The target is a helix-turn-helix domain from Thermoanaerobacter.

Target sequence: MEERGRLFGIILKAKQGDKEAIEEIIKRFESLIMGSIKDVDEEIKEELRQDLIEIIIKAVKNFKTN

Starting minibinder sequence: GKKKIKEILEELFEHMKEEFGIEVDEEEREYSYDYVEKAVEGEIKSFDEIFEFVEEYFEEDPDDPSFFIKLLVILGAILFLKSQ

Here is the predicted structure of the unmutated complex.
């Protein structure tokens, strides 16, 4: 509950264009994905990081706030 | 193939539970395995299609942070597995 409320607030700020909020979402999700993959070249991780940023931005834009 | 997809998804689901307290039940896991396999094979590519999958099969409200996290986990899994 506590973490969900904080996350909701950050996503809302990101949707409104707050760049620090977007950076925090990227940082947290990057950590989640990279922490779950173990035997991956650094080059592949860097390419994945760039692609993750793109899909995070798209997910933020599509997050519904009703 | 499919064994690799399950291993990656299970690691992501466990990490999601640890970081956000969000759990995925057995039916949601089975749906995810099949869907991600199809997406990795190039049958399902659009953001909107993946969004609808998560909305329909994870029974989360799209305005819930849990939906957002589940969506990103599925998208991230597909992205990583396609890079392999």
């Amino acid at each position: 509950m506590e973490e969900r409320g904080r996350l909701f607030g950050i996503i809302l700020k990101a949707k409104q264009g707050d760049k620090e909020a977007i950076e925090e979402i990227i940082k947290r999700f990057e950590s989640l994905i990279m922490g779950s993959i173990k035997d991956v070249d650094e080059e592949i991780k860097e390419e994945l990081r760039q692609d993750l940023i793109e899909i995070i931005i798209k997910a933020v834009k599509n997050f519904k706030t009703n | 193939g499919k064994k690799k997809i399950k291993e990656i998804l299970e690691e992501l689901f466990e990490h999601m539970k640890e970081e956000f307290g969000i759990e995925v039940d057995e039916e949601e896991r089975e749906y995810s395995y099949d869907y991600v396999e199809k997406a990795v094979e190039g049958e399902i590519k659009s953001f909107d299609e993946i969004f609808e999958f998560v909305e329909e099969y994870f029974e989360e409200d799209p305005d819930d942070p849990s939906f957002f996290i589940k969506l990103l986990v599925i998208l991230g899994a597909i992205l990583f597995l396609k890079s392999q």

Every structure and binding effect described here is computed, not measured.

## Variant 1

Q: Do the binder edits L72I and G76V weaken or strengthen binding to the target?

A: They strengthen predicted binding, and both are carried forward. In the binder's fourth helix, I72 keeps the leucine's contacts with target F29 and A59 while trading I56 for I55. Glycine 76 only grazes the target, whereas valine rests against target I33. Filling that space with a nonpolar side chain plausibly helps, though either edit could be responsible.

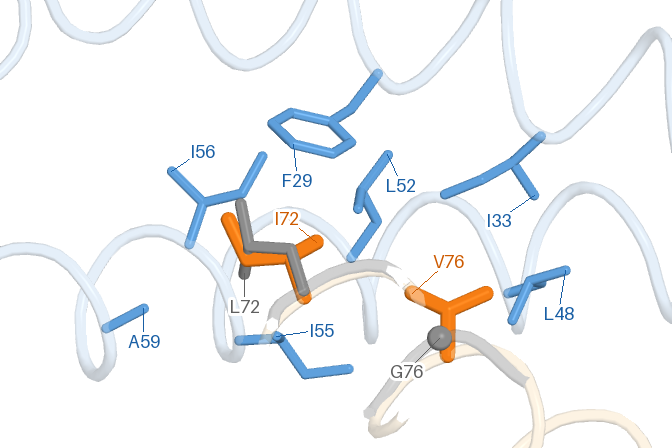
L72I and G76V near target F29, I33, I55 and A59, with old side chains gray, new ones orange and target residues blue. The close-ups each come from a single predicted structure, whose polar contacts are dashed; the text counts only contacts that most of the models share.

## Variant 2

Q: What do you predict E11S, P62K and S66D do to target engagement?

A: Probably little changes, and the edits are not kept. Binder S11 adds a hydrogen bond to the backbone of target S36, K62 touches target K64 as the proline does, and D66 forms a new salt bridge with target R4. The loss of contact between binder L12 and target I33 may offset these polar gains.

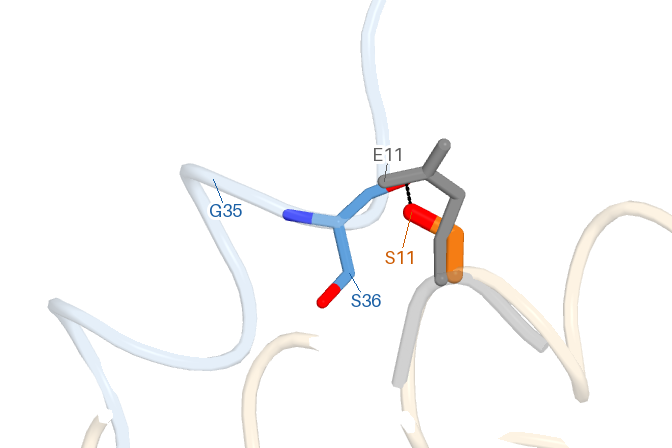
E11S beside target G35 and S36.

## Variant 3

Q: Hypothetically, would F47I and P62V make this design worse or better at binding the target?

A: Far worse, by prediction. In the binder's third helix, F47 spans target K58, A59 and N62, but isoleucine reaches only K58. The loop valine preserves the contact with target K64, so the missing aromatic ring is the likelier cause.

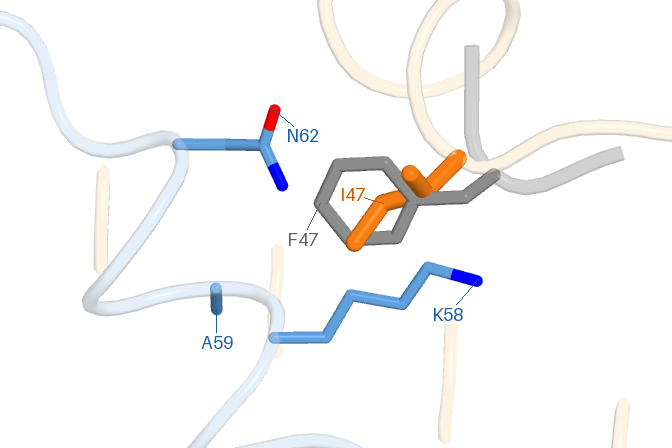
F47I beside target K58, A59 and N62.

## Variant 4

Q: Is the variant with P65S and F80L a poorer binder than the best design so far?

A: Yes, it is predicted to be poorer. Early in the binder's fourth helix, P65 nestles against target R4, L7 and F8. Serine keeps F8 and hydrogen-bonds to the R4 backbone, but lets go of L7. Binder L80 retains target I37 and L48 without V40, and the binder's first helix loses hydrogen bonds, so the cost may be spread out.

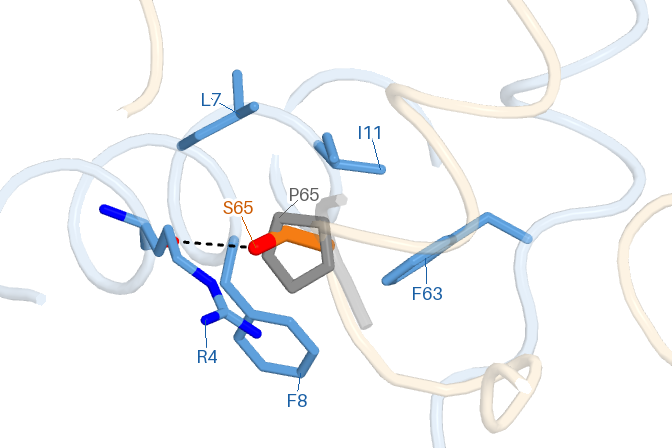
P65S among target R4, L7 and F8.

## Variant 5

Q: Do F68M and F80A render the binder less effective at binding the target?

A: Yes, far less effective in the model. Binder F68 sits in a hydrophobic pocket formed by target I11, I25, A59, V60 and F63, while binder F80 covers target I37, V40 and L48. The variant cannot be placed reliably on the target, so its contacts are unknown. Removing both rings may sacrifice too much buried surface.

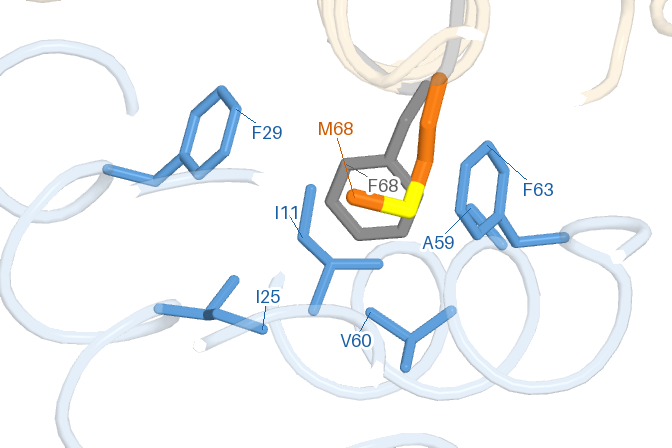
F68M with target I11, I25, A59, V60 and F63.

## Variant 6

Q: Do F47W, F68S and F80Y weaken or strengthen binding?

A: They greatly weaken predicted binding, and again no dependable bound structure emerges. Small, polar serine seems ill suited to the pocket that binder F68 fills. However, the larger rings at binder positions 47 and 80 could also disturb the fit near target K58 and I37.

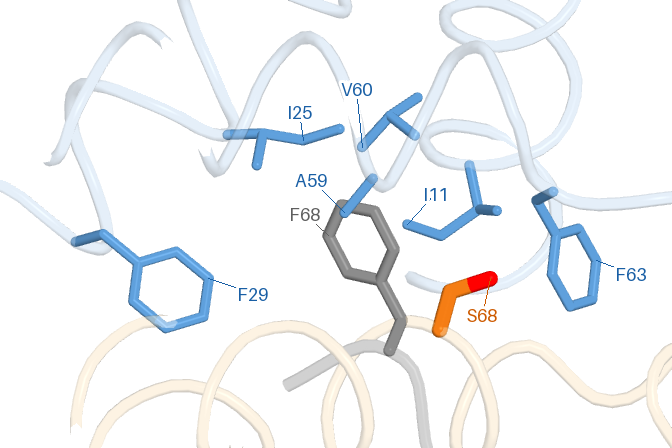
F68S with target I11, I25, F29, V60 and F63.

## Variant 7

Q: What consequence do you expect from E19W, D63R and F80M for target engagement?

A: Probably weaker engagement. Binder E19 makes a salt bridge and a backbone hydrogen bond with target R28, whereas the uncharged tryptophan merely brushes target S31. Binder M80 keeps target I37 but loses V40 and L48. In the binder's loop, R63 reaches target N66 as well as K64, apparently too little to compensate.

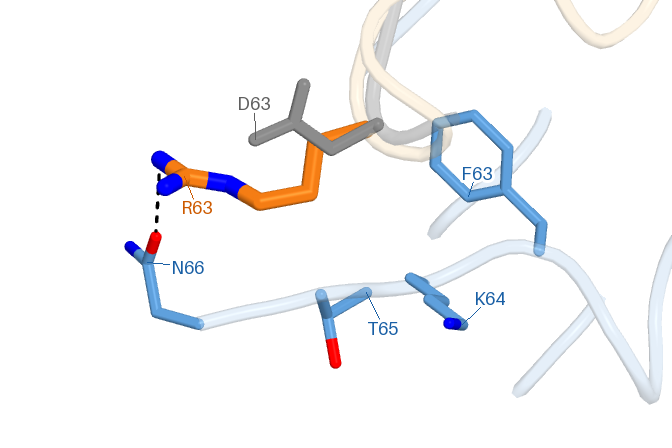
D63R beside target K64 and N66.

## Variant 8

Q: Would F20S and F80M make the design a worse binder or a better one?

A: Much worse, as computed. From the binder's first helix, F20 lies against target L7, R28, F29 and L32. Serine leaves this largely nonpolar patch and only skims target R4. The whole binder shifts, with M80 meeting target I33 instead of the phenylalanine's partners, which suggests that the lost packing helps hold it in place.

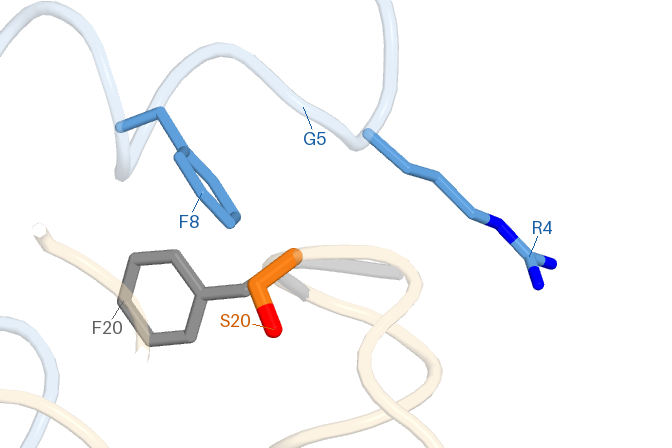
F20S near target R4, G5 and F8, with the old binder laid onto the new pose.

## Variant 9

Q: Is the variant carrying P65A and L75F a poorer binder than the best design so far?

A: Yes, it is expected to be far poorer. Before the edits, binder P65 contacts target R4, L7 and F8, and binder L75 contacts target I55. Afterwards the placement is too uncertain for contacts to explain the result. Proline's rigid ring may shape the start of the helix, but its effect cannot be separated from that of L75F.

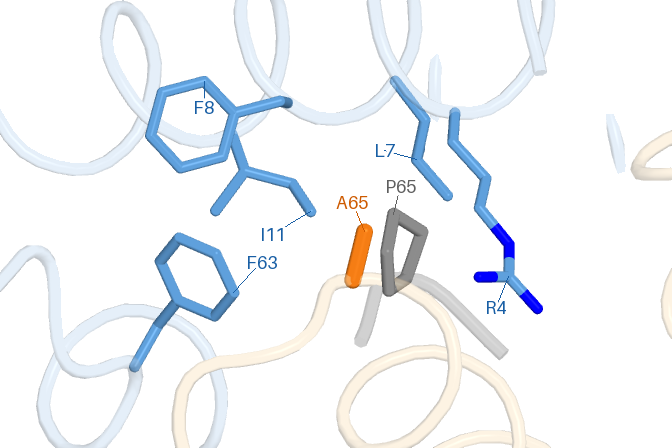
P65A with target R4, L7 and F8.

## Variant 10

Q: Do H15R, F51R and L75W make the binder less effective against the target?

A: No, predicted binding improves, and all three edits are carried forward. Binder R15 keeps target L32 and G35, exchanging histidine's hydrogen bond to S36 for packing there and a hydrogen bond to the G35 backbone. Binder W75 extends from target I55 to K58, whose long side chain can lie along a broad ring. Binder R51 largely gives up target N62, so gains at the other two positions may outweigh that loss.

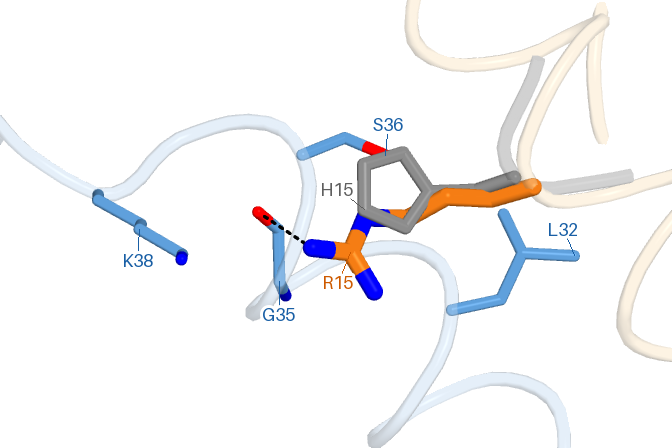
H15R beside target L32, G35 and S36.

## Variant 11

Q: Is binding weakened or strengthened by I72M and W75I?

A: It is sharply weakened in the model. Binder M72 still meets target F29, I55 and I56 but loses A59, and binder I75 holds target I55 without reaching K58. Binder L79 also parts from target D51. Both replacements are hydrophobic, which suggests that shape and reach matter here as well as greasiness.

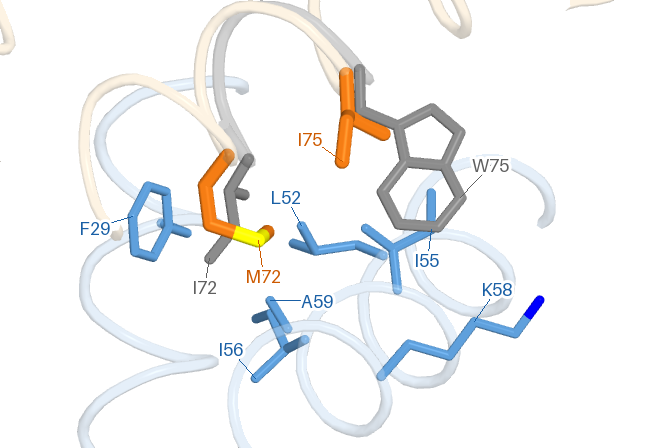
I72M and W75I against target F29, I55, I56, K58 and A59.

## Variant 12

Q: How do you predict I8A and F20L affect target engagement?

A: Probably much weaker engagement. Binder I8 scarcely reaches target S36, so alanine has little direct contact to lose. Binder L20, however, only grazes target E3 and R28, abandoning the ring's contacts with L7, F29 and L32. That loss seems the likelier explanation, and a new salt bridge between binder E11 and target K38 does not rescue the variant.

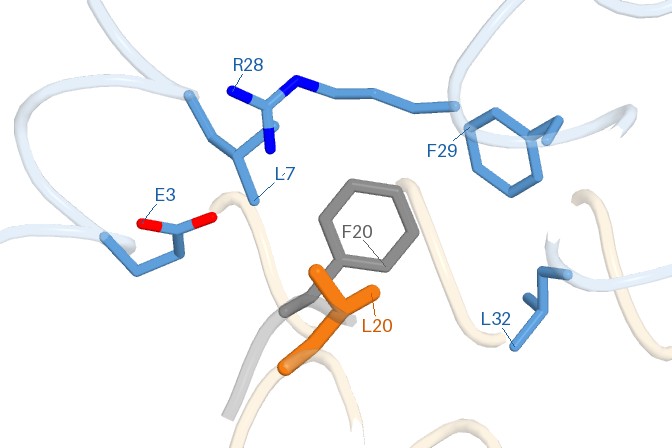
F20L among target E3, L7, R28, F29 and L32.

## Variant 13

Q: Hypothetically, would F20M and F80I leave this design worse or better at binding?

A: Worse, according to the prediction. Flexible methionine preserves more of binder F20's contacts than leucine does, keeping target R28, F29 and L32, but it misses L7. Binder I80 retains target I37 without V40 or L48, and binder E19 loses its backbone hydrogen bond to target R28. This variant alone cannot show which edit is costly.

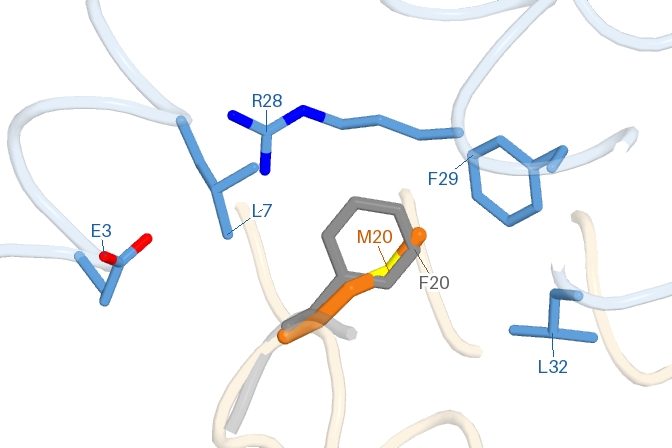
F20M among target L7, R28, F29 and L32.

## Variant 14

Q: Is the variant with P62R and I69R a poorer binder than the best design so far?

A: Yes, far poorer by prediction, with no trustworthy bound arrangement. Binder I69 rests on target F29, a nonpolar setting where burying arginine's charge should be costly. Binder P62, next to target K64, accepts a positive lysine in variant 2, so suspicion falls mainly on I69R.

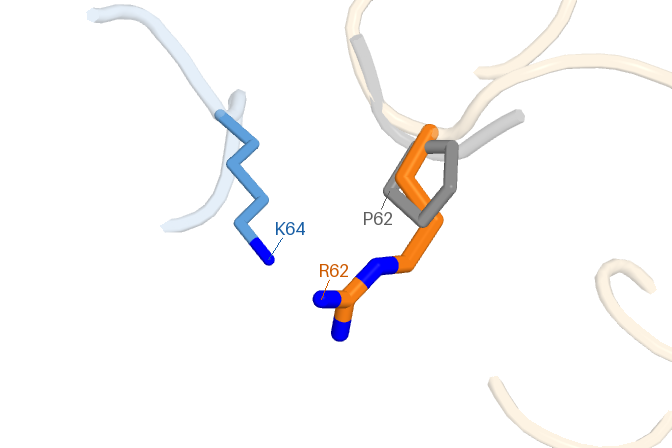
P62R beside target K64, with the variant laid onto the earlier design's pose.

## Variant 15

Q: Do F20R and S83M render the binder less effective at binding?

A: Yes, its computed binding is far weaker. Binder R20 loses the ring's contacts with target L7, F29 and L32 and brings a positive charge close to target R28. Binder M83 packs against target I44, E47 and L48, where serine hardly reaches, but lost packing and repulsion at position 20 probably dominate.

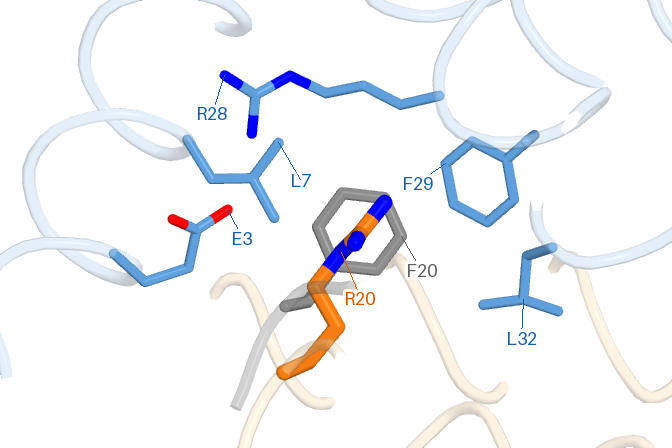
F20R among target L7, R28, F29 and L32.

## Variant 16

Q: Do F47Y and F80I weaken or strengthen binding to the target?

A: They strengthen modelled binding, and both join the best design so far. Binder Y47 keeps an aromatic ring against target K58 and N62. Binder I80 retains target I37 and trades V40 and L48 for I33, while binder S83 picks up target L48. Other contacts are lost in the first helix, so the gain has no clear explanation. Since F80I also appears in variant 13, F20M now looks the likelier problem there.

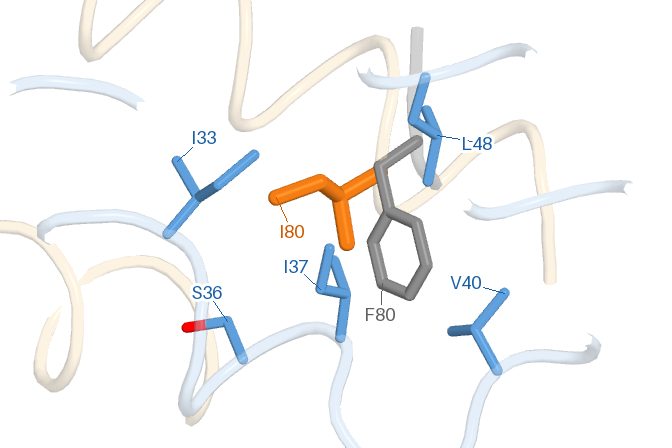
F80I near target I33, I37, V40 and L48.

## Variant 17

Q: What is your prediction for target engagement after R15S, I69W and W75F?

A: Probably far weaker engagement. Binder S15 lacks arginine's hydrogen bond, which now goes to target S31, and binder F75 keeps target I55 but loses K58. Binder W69 spreads beyond target F29 to L7, I25 and R28. More contact need not mean a better fit: the tryptophan may crowd the interface, or the other losses may outweigh it.

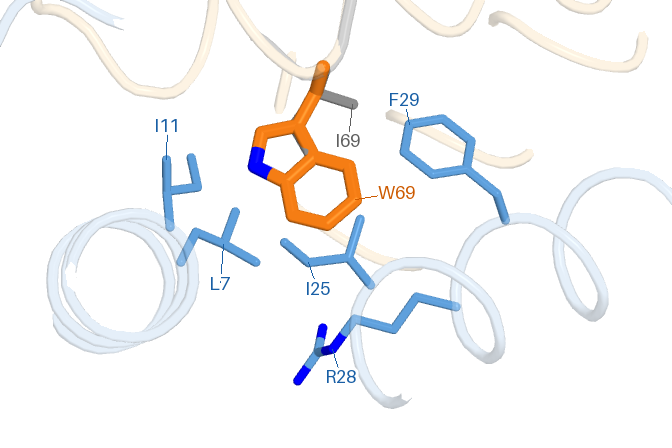
I69W among target L7, I25, R28 and F29.

## Variant 18

Q: Would E11K and D64P make this binder worse or better at binding the target?

A: Far worse, in the prediction. Binder K11 loses glutamate's hydrogen bond to target S36. In the binder's loop, P64 gains contact with target F8 and F63 but gives up aspartate's salt bridge to R4. Binder D63 takes over that bridge, while it and P62 leave target K64, suggesting an unfavorable rearrangement of the loop.

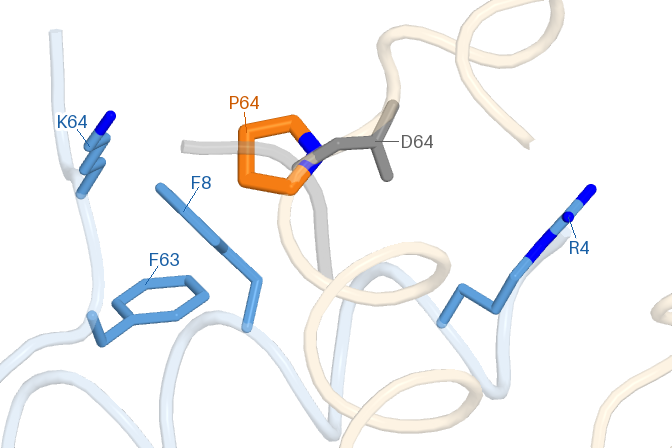
D64P near target R4, F8, F63 and K64.

## The resulting design

The best design overall is variant 16, which carries H15R, F47Y, F51R, L72I, L75W, G76V and F80I. It is predicted to bind far better than the starting design, and its interface is modelled with confidence.

Final sequence: GKKKIKEILEELFERMKEEFGIEVDEEEREYSYDYVEKAVEGEIKSYDEIREFVEEYFEEDPDDPSFFIKLIVIWVAILILKSQ

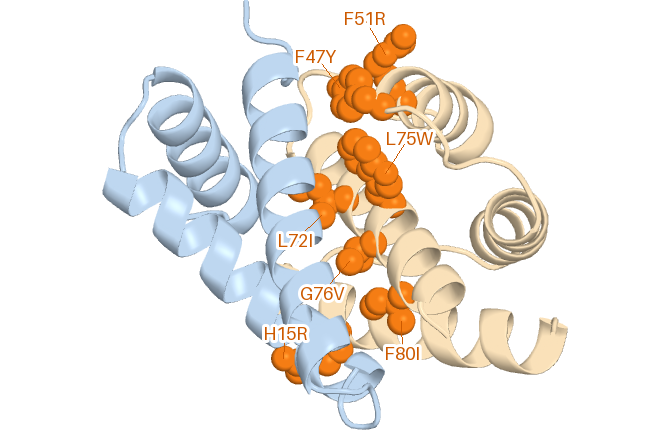
The whole final complex, with the target pale blue, the binder pale orange and side chains that differ from the start as orange spheres.

The predictions favor a hydrophobic face along the binder's fourth helix. Binder F68 fills the pocket lined by target I11, I25, A59, V60 and F63. Branched side chains at binder I69, I72, V76 and I80 cover target F29, I33, I37, I55 and I56, while binder W75 spans target I55 and K58. Beside this helix, the favored designs keep phenylalanine at binder position 20, against target L7, R28, F29 and L32, and tyrosine or phenylalanine at position 47, against target K58 and N62.

Around that core, the predictions favor polar partners: binder E11 and R15 for target S36 and S31, binder E19 for target R28, and binder D64 for target R4, with binder P65 kept next door.

Because every variant combines edits, the cautions are inferences. The predictions argue against replacing binder F20, F68 or P65, removing the ring at position 47, shrinking W75, or putting positive charge at positions 20 and 69. They favor preserving the fit of the hydrophobic core over adding contacts at its edges.